Side-chain swaps in a minibinder against a cytochrome c domain-containing protein

The target is a cytochrome c domain-containing protein from Hyphomicrobiales.

Target sequence: MFRLAMIAAAGFALSQSGAAAQEVSVDFGQHISIIGGCNDCHTVGYNESGGQIDPNLALKGSPEGFEGPWGKTFAKNLRLTVAKMSEDDWVKFSDTFKAAPPMPWYNVHALTDVEARSLYQYIKSLPGGNGDPAPDAIPPKG

Starting binder sequence: MTEEDKELVRKGGDAYLEKLKKNDPDMAEIFLEYVASGGEAVSEQMRRFLLRQLEFNMYLESQK

Backbone model:
């Protein structure tokens, strides 16, 4: 028996299995929005700036669409989405919603409770008002 | 890059592709073209998006 696996893993791992508990926070929500790619589509100027986030524009949606076989779709204004629901409703929404390509709704479903709640609180914290809805999708020509 | 890093990249990419094939076949084809071309076959906008999605799926795999 190797010393580390027998002694530390058996007793210590059980006592420390919950040690990785991430707390809900605005800062963690910002982190999730970055690694989840929310800003790549939902924040005007994010890509052009090389990843800078202007808090007044963050996650307000974008008139710059994504073209593909689906036509042209536009990233929605997440501030408006969050504003119409409670944190608990957002968690349920984030587990169940679907969206048009290329929005990766199936990855949003994979967020933990803490991650989803943190993202909600981050979006609610953003300054500069909520803005307007994104444009409607354009269907494919053929 | 370590062997652990290479394995996480592989797991993240495989997980993303599986989700795409099931949920978004058009994006599955775009992602496969991206991988096969080393990123050259897609627009800059799409390249950045796909890289972020790969990174996010690596994150999701690392939490298991």
């Amino acid at each position: 028996m190797f010393r580390l696996a027998m002694i530390a893993a058996a007793g210590f791992a059980l006592s420390q299995s919950g040690a990785a508990a991430q707390e809900v926070s605005v800062d963690f929500g910002q982190h999730i929005s970055i690694i989840g790619g929310c800003n790549d589509c939902h924040t005007v100027g994010y890509n052009e700036s090389g990843g800078q986030i202007d808090p007044n524009l963050a996650l307000k949606g974008s008139p710059e669409g994504f073209e593909g076989p689906w036509g042209k779709t536009f990233a929605k204004n997440l501030r408006l989405t969050v504003a119409k629901m409670s944190e608990d409703d957002w968690v349920k929404f984030s587990d169940t919603f679907k969206a048009a390509p290329p929005m990766p709704w199936y990855n949003v479903h994979a967020l933990t409770d803490v991650e989803a709640r943190s993202l909600y609180q981050y979006i609610k914290s953003l300054p500069g008002g909520n803005g307007d809805p994104a444009p409607d999708a354009i269907p494919p020509k053929g | 890059m370590t062997e652990e890093d290479k394995e996480l990249v592989r797991k993240g990419g495989d997980a993303y592709l599986e989700k795409l094939k099931k949920n978004d076949p058009d994006m599955a084809e775009i992602f496969l073209e991206y991988v096969a071309s080393g990123g050259e076959a897609v627009s800059e906008q799409m390249r950045r998006f796909l890289l972020r999605q790969l990174e996010f799926n690596m994150y999701l795999e690392s939490q298991k």

Every structure and every change in binding described here is a computational prediction, not an experimental observation.

Candidate 1. Two swaps are made in helix 3 of the binder, R to M at position 48 and R to E at position 52. In the parent, meaning the best design so far, R48 lies against target N47, while R52 rests on target G37 and D40 and forms a salt bridge with the latter. In this variant, the predicted interaction with the target is weakened. M48 only grazes N47, and E52 sets its carboxylate beside that of D40. Binder F49 and Q53 also lose contact with target P104, and Q53 loses its hydrogen bond to target N107, although binder M46 gains contact with target W70. Turning an attraction into a repulsion is a likely cause, but this candidate does not separate the two swaps.

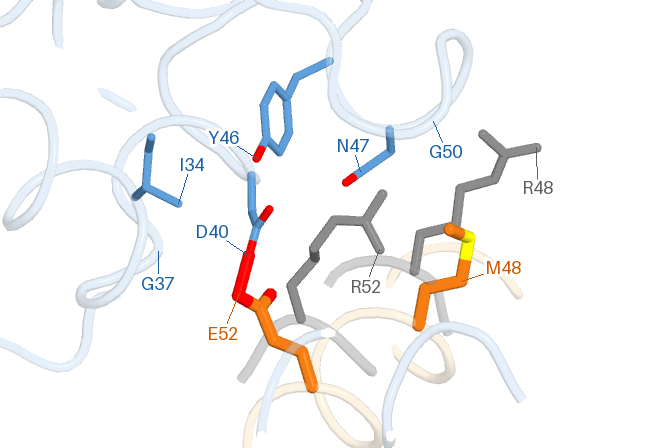
R to M at position 48 and R to E at position 52 are shown near target G37, D40 and N47, with old side chains gray, new ones orange and target residues blue. Dashes in these pictures mark polar contacts in a single prediction; only those that persist from model to model count as bonds in the text.

Candidate 2. The same arginines, which meet target N47 and the G37 and D40 patch, are changed again: R to D at position 48 and R to I at position 52. Predicted binding deteriorates versus the parent. D48 makes no lasting contact with the target, and I52 still touches D40 but has no charge to pair with it. The missing salt bridge may explain the result, as may the lost contact at position 48. Both arginines stay.

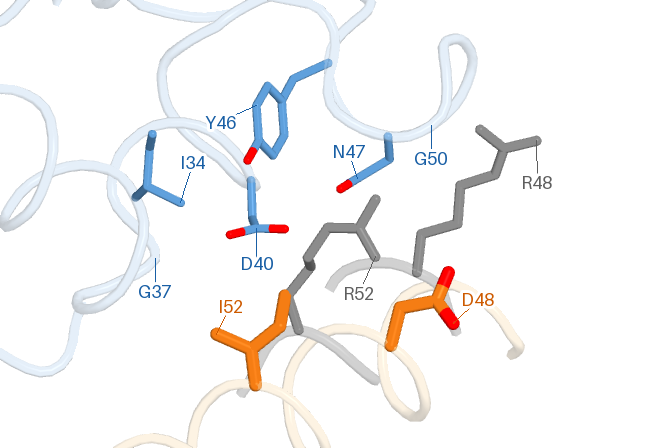
R to D at position 48 and R to I at position 52 are shown near target G37, D40 and N47.

Candidate 3. The swap is E to K at position 40, in a binder loop that has no stable contact with the target. It appears inconsequential for predicted binding, and the parent is kept. The lysine finds no partner either, which probably explains why a full reversal of charge matters so little here.

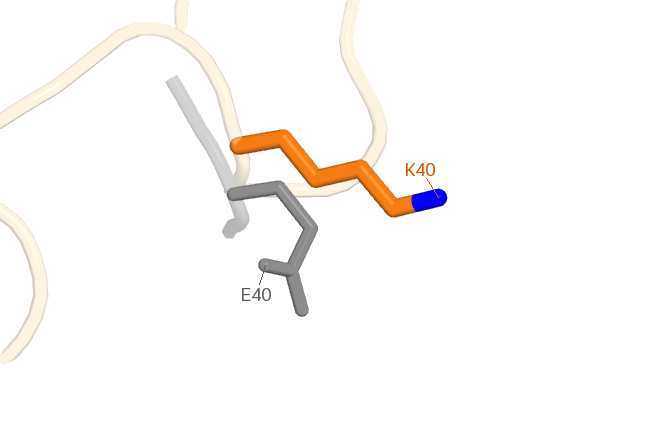
E to K at position 40 is shown, with no target residue near enough to draw.

Candidate 4. M to I at position 27, in helix 2, is combined with Q to K at position 45, in helix 3. The parent's M27 sits against target W70 and P102, and its Q45 lies on target F66 while hydrogen-bonding to the backbone of target G65. Together these swaps greatly weaken predicted binding. The candidate cannot be placed reliably on the target, so there are no new contacts to interpret, and this result alone cannot assign the loss to either swap.

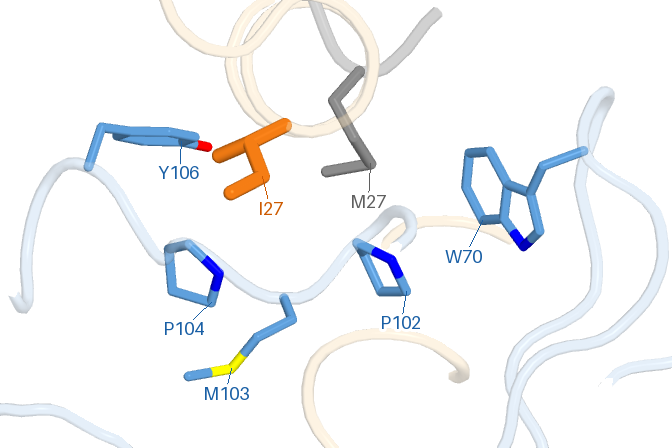
M to I at position 27 is shown near target W70 and P102, with the candidate superimposed on the parent's pose.

Candidate 5. The swap is K to M at position 19, in helix 1, where the lysine lies along target Y106 and hydrogen-bonds to target N107. In the methionine variant, the modelled interaction is weakened. M19 keeps the contact with Y106, but the hydrogen bond is gone, and binder L60 no longer touches N107. Methionine resembles the hydrocarbon stem of lysine without its amino group, so the polar tip seems to be what is missed.

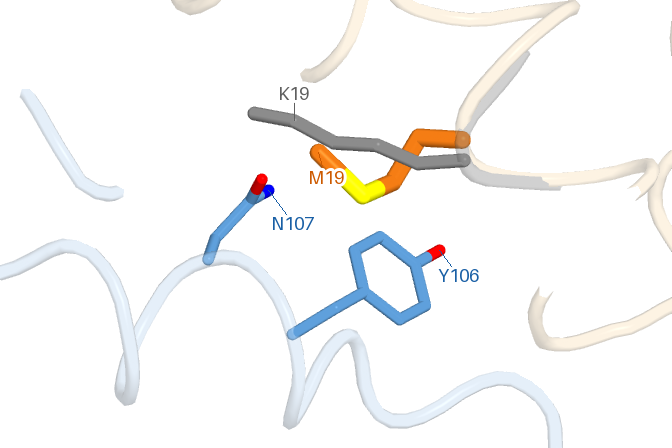
K to M at position 19 is shown beside target Y106 and N107.

Candidate 6. R to E at position 52 is now made alone, replacing the arginine that touches target G37 and pairs with target D40. Computed binding deteriorates relative to the parent. E52 again brings negative charge close to D40, and binder L60 loses its contacts with target N107 and A110. This swap is therefore enough to cause a loss with binder R48 intact. Every candidate that removes R52 fares worse, consistent with a preference for positive charge opposite D40.

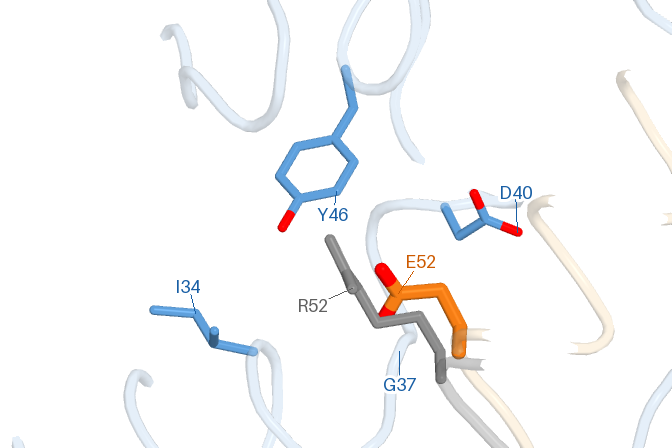
R to E at position 52 is shown with target I34, G37, D40 and Y46.

Candidate 7. L to E at position 20, in helix 1, accompanies D to V at position 24, in the following loop. In the parent, L20 contacts target Y106 and D24 contacts target P101. The pair appears highly detrimental to predicted binding, and no dependable bound arrangement emerges. A carboxylate may be a poor substitute for leucine against an aromatic ring, and valine may disturb a turn that suits aspartate, but neither possibility is tested separately.

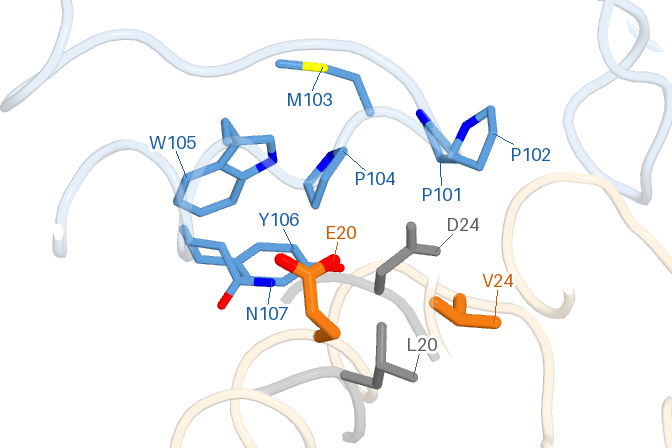
L to E at position 20 and D to V at position 24 are shown near target P101 through N107, with the candidate superimposed on the parent's pose.

Candidate 8. The swap is Q to R at position 63, near the end of helix 3, where the glutamine has no persistent contact with the target. This change in the binder strengthens predicted binding. R63 lies against target E115, forms a salt bridge with it and hydrogen-bonds to the backbone of target A110. The longer, positively charged side chain probably helps by extending the interface to partners that glutamine leaves unused. This candidate becomes the parent.

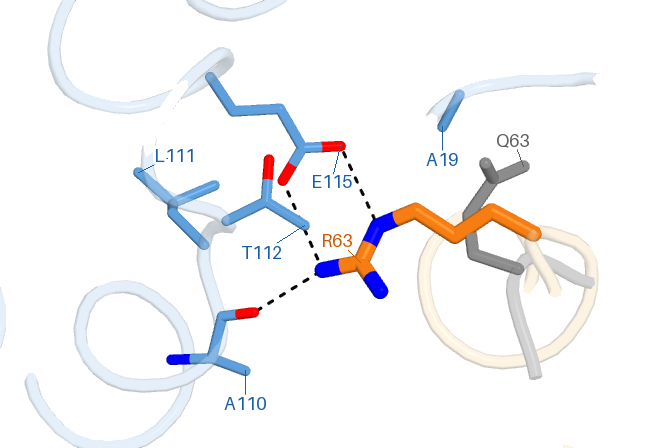
Q to R at position 63 is shown with target A110, L111, T112 and E115.

Candidate 9. K to R at position 6 and K to I at position 11 replace two helix 1 lysines, neither of which engages the target. In this variant, the predicted interaction is strengthened. The new residues also stay out of the interface, while binder Y16 and L20 lose contact with target Y106 and binder F56 loses contact with target L111. The contacts do not explain the gain, and neither swap can be credited alone. Both are carried forward in the new parent.

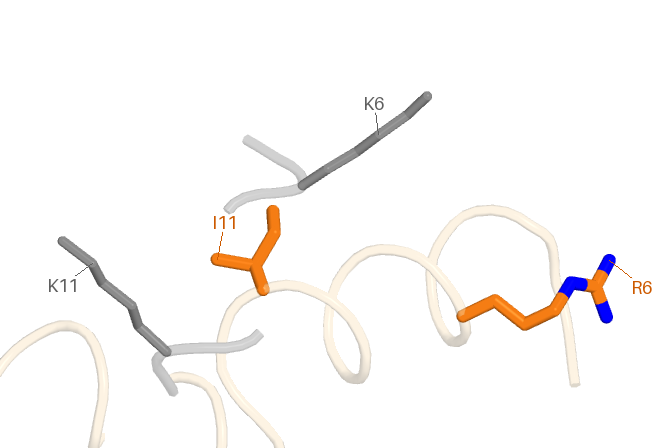
K to R at position 6 and K to I at position 11 are shown with the earlier binder superimposed on the candidate's pose and no target residue near enough to draw.

Candidate 10. D to P at position 24 is paired with Q to N at position 53. The parent's loop residue D24 touches target P101, and its Q53, in helix 3, rests on target P104 and hydrogen-bonds to target N107 and the backbone of target G36. Predicted binding deteriorates sharply versus the parent. P24 contacts target Y106 instead of P101. N53 keeps P104 and N107 and adds a hydrogen bond to Y106, but gives up the one to G36. Elsewhere, binder M27 and M46 pick up target P101 and W70 respectively, binder K19 loses its hydrogen bond to N107, and binder F49 leaves target C41. Asparagine, one methylene shorter than glutamine, may be unable to span the original partners, though a loop stiffened by proline could also be responsible.

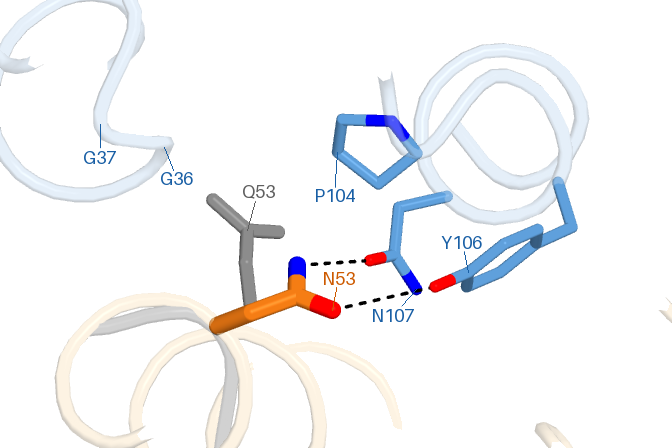
Q to N at position 53 is shown with target G36, P104, Y106 and N107.

Candidate 11. The swaps are Q to L at position 53 and R to T at position 63. In the parent, Q53 links target G36 and N107 while lying on target P104, and R63 engages target A110, T112 and E115. The combination appears strongly detrimental to modelled binding. L53 still rests on P104, but its side chain cannot form hydrogen bonds, and T63 makes no stable contact. Stripping polar interactions from two sites on helix 3 probably accounts for the large loss, although the share of each is unknown.

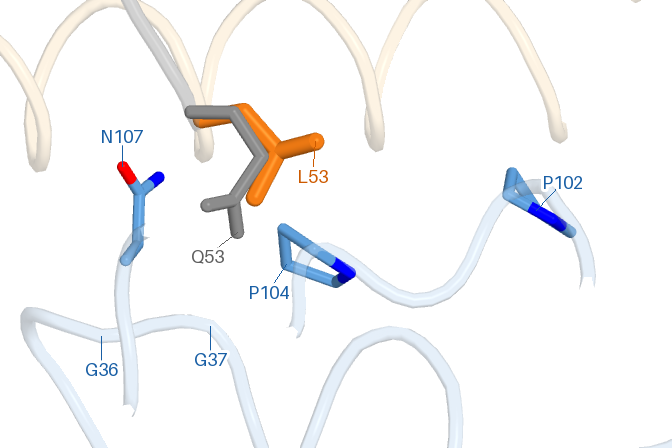
Q to L at position 53 is shown with target G36, P104 and N107.

Candidate 12. The swap is D to E at position 5, a helix 1 site with no sustained target contact. This change leaves predicted binding essentially as it is. E5 likewise stays clear of the target and carries the same charge, so it presumably alters little that the target encounters. The parent keeps D5.

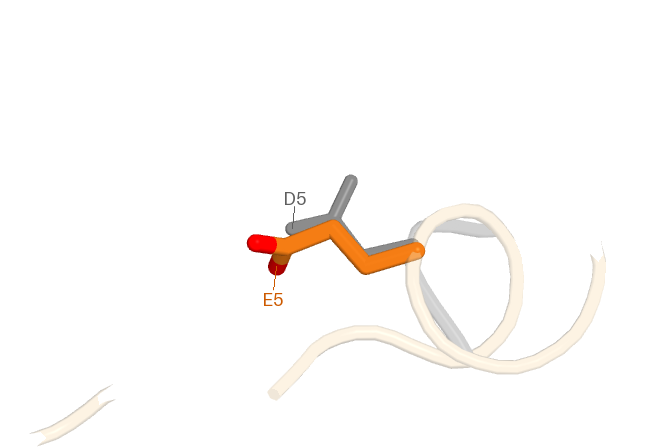
D to E at position 5 is shown, with no target residue near enough to draw.

Candidate 13. F to Y at position 56 adds a hydroxyl to a helix 3 ring that lies against target I35, G36 and N107. In the tyrosine variant, the computed interaction is weakened. Y56 touches the same residues, but binder Y59, about one turn along the helix, no longer sits against target I32 and E115. The hydroxyl gains no hydrogen bond to the target, and its extra bulk may disturb the fit of the neighbouring ring.

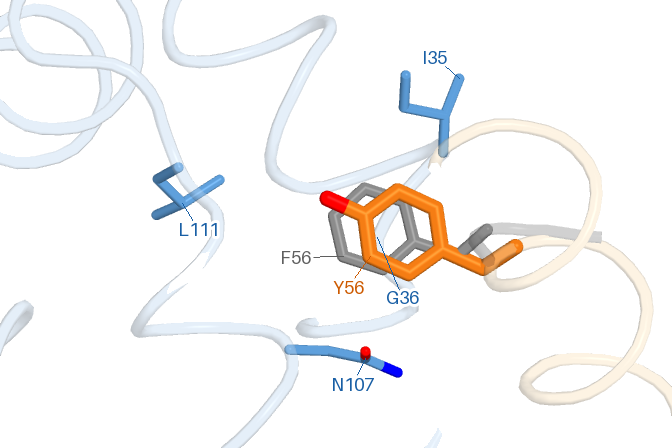
F to Y at position 56 is shown with target I35, G36, N107 and L111.

Candidate 14. M to I at position 27 is made alone, replacing the methionine that contacts target W70 and P102. Predicted binding improves over the parent, and the swap is carried forward. I27 has the same partners, and binder F49 loses its contact with target C41, so the gain does not come from new contacts. A branched, less flexible side chain may fit against the tryptophan and proline rings at a smaller cost in freedom of motion. The large loss in candidate 4 now points toward Q to K at position 45, or toward the combination, although the parent has changed in between.

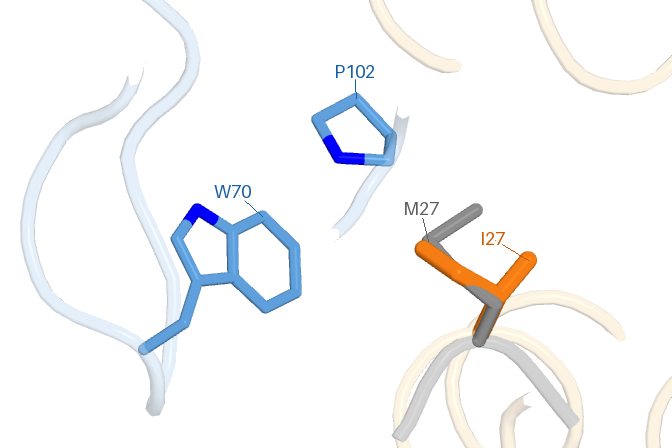
M to I at position 27 is shown against target W70 and P102.

Candidate 15. Q to H at position 45 is combined with F to W at position 56. The parent's Q45 touches target F66 and hydrogen-bonds to the backbone of target G65, and its F56 covers target I35, G36 and N107. The pair appears severely detrimental to predicted binding. H45 keeps F66 and now contacts target E64, to which its hydrogen bond shifts. W56 spreads further, onto target I32 and L111, while binder Y59 no longer lies against target E115. Touching more of the target evidently need not mean a better fit. The lost backbone bond, crowding by the larger ring, or both could be responsible.

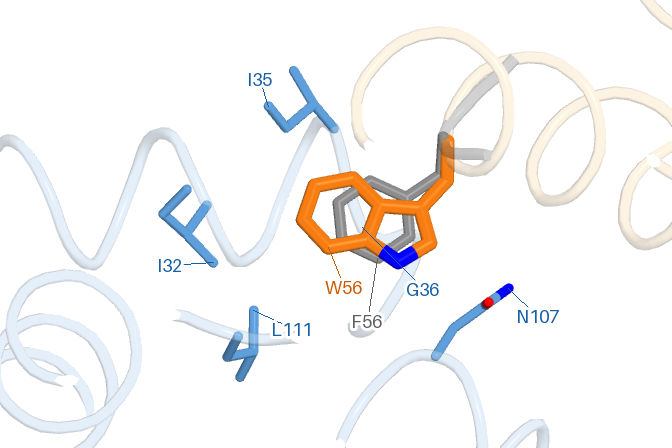
F to W at position 56 is shown with target I32, I35, G36, N107 and L111.

Candidate 16. I to V at position 27 trims one carbon from the side chain that meets target W70 and P102. In the valine variant, the predicted interaction is preserved. V27 retains both partners, and binder M46 gains contact with target F66. Valine and isoleucine both branch next to the backbone, which suggests that this shape matters more here than the extra carbon. With no clear gain, the parent keeps I27.

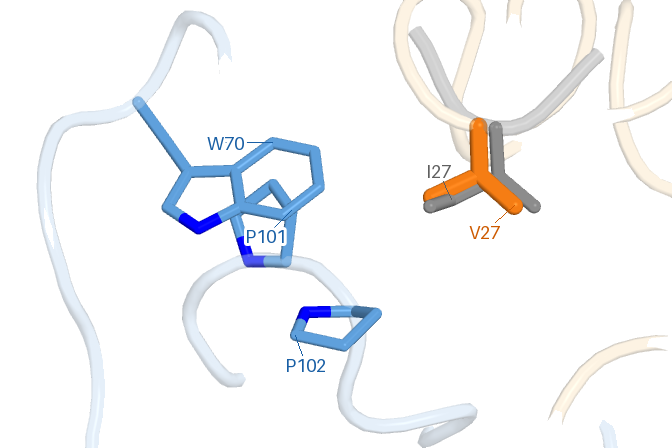
I to V at position 27 is shown with target W70, P101 and P102.

The best design overall is candidate 14, which carries K to R at position 6, K to I at position 11, M to I at position 27 and Q to R at position 63. It is predicted to bind far better than the starting design, and its interface is modelled with confidence.

Final binder sequence: MTEEDRELVRIGGDAYLEKLKKNDPDIAEIFLEYVASGGEAVSEQMRRFLLRQLEFNMYLESRK

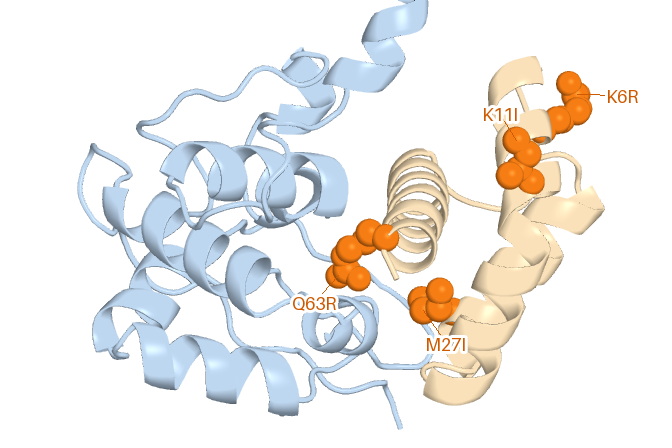
The whole final complex is shown with the target pale blue, the binder pale orange and the side chains that differ from the start as orange spheres.

Against this target, the predictions favor a binder whose helix 3 carries much of the interface and answers acidic residues with arginine: position 52 opposite target D40, and position 63 opposite target E115. They also favor keeping glutamine at binder positions 45 and 53, where it hydrogen-bonds to the target backbone at G65 and G36 respectively, though that evidence comes only from paired swaps. Lysine at binder position 19 supplies both a nonpolar stem for target Y106 and a hydrogen bond for target N107.

At the nonpolar sites, the predictions favor fit over size. Isoleucine or valine suits binder position 27 against target W70 and P102, and phenylalanine suits position 56 against target I35 and G36. Binder L20, D24 and R48 are best retained, although none is tested alone, and binder R6 and I11 help as a pair for reasons the contacts do not reveal. The changes to avoid, as modelled, are negative charge beside target D40, removal of the hydrogen-bonding groups at the interface, and rings larger than phenylalanine at binder position 56.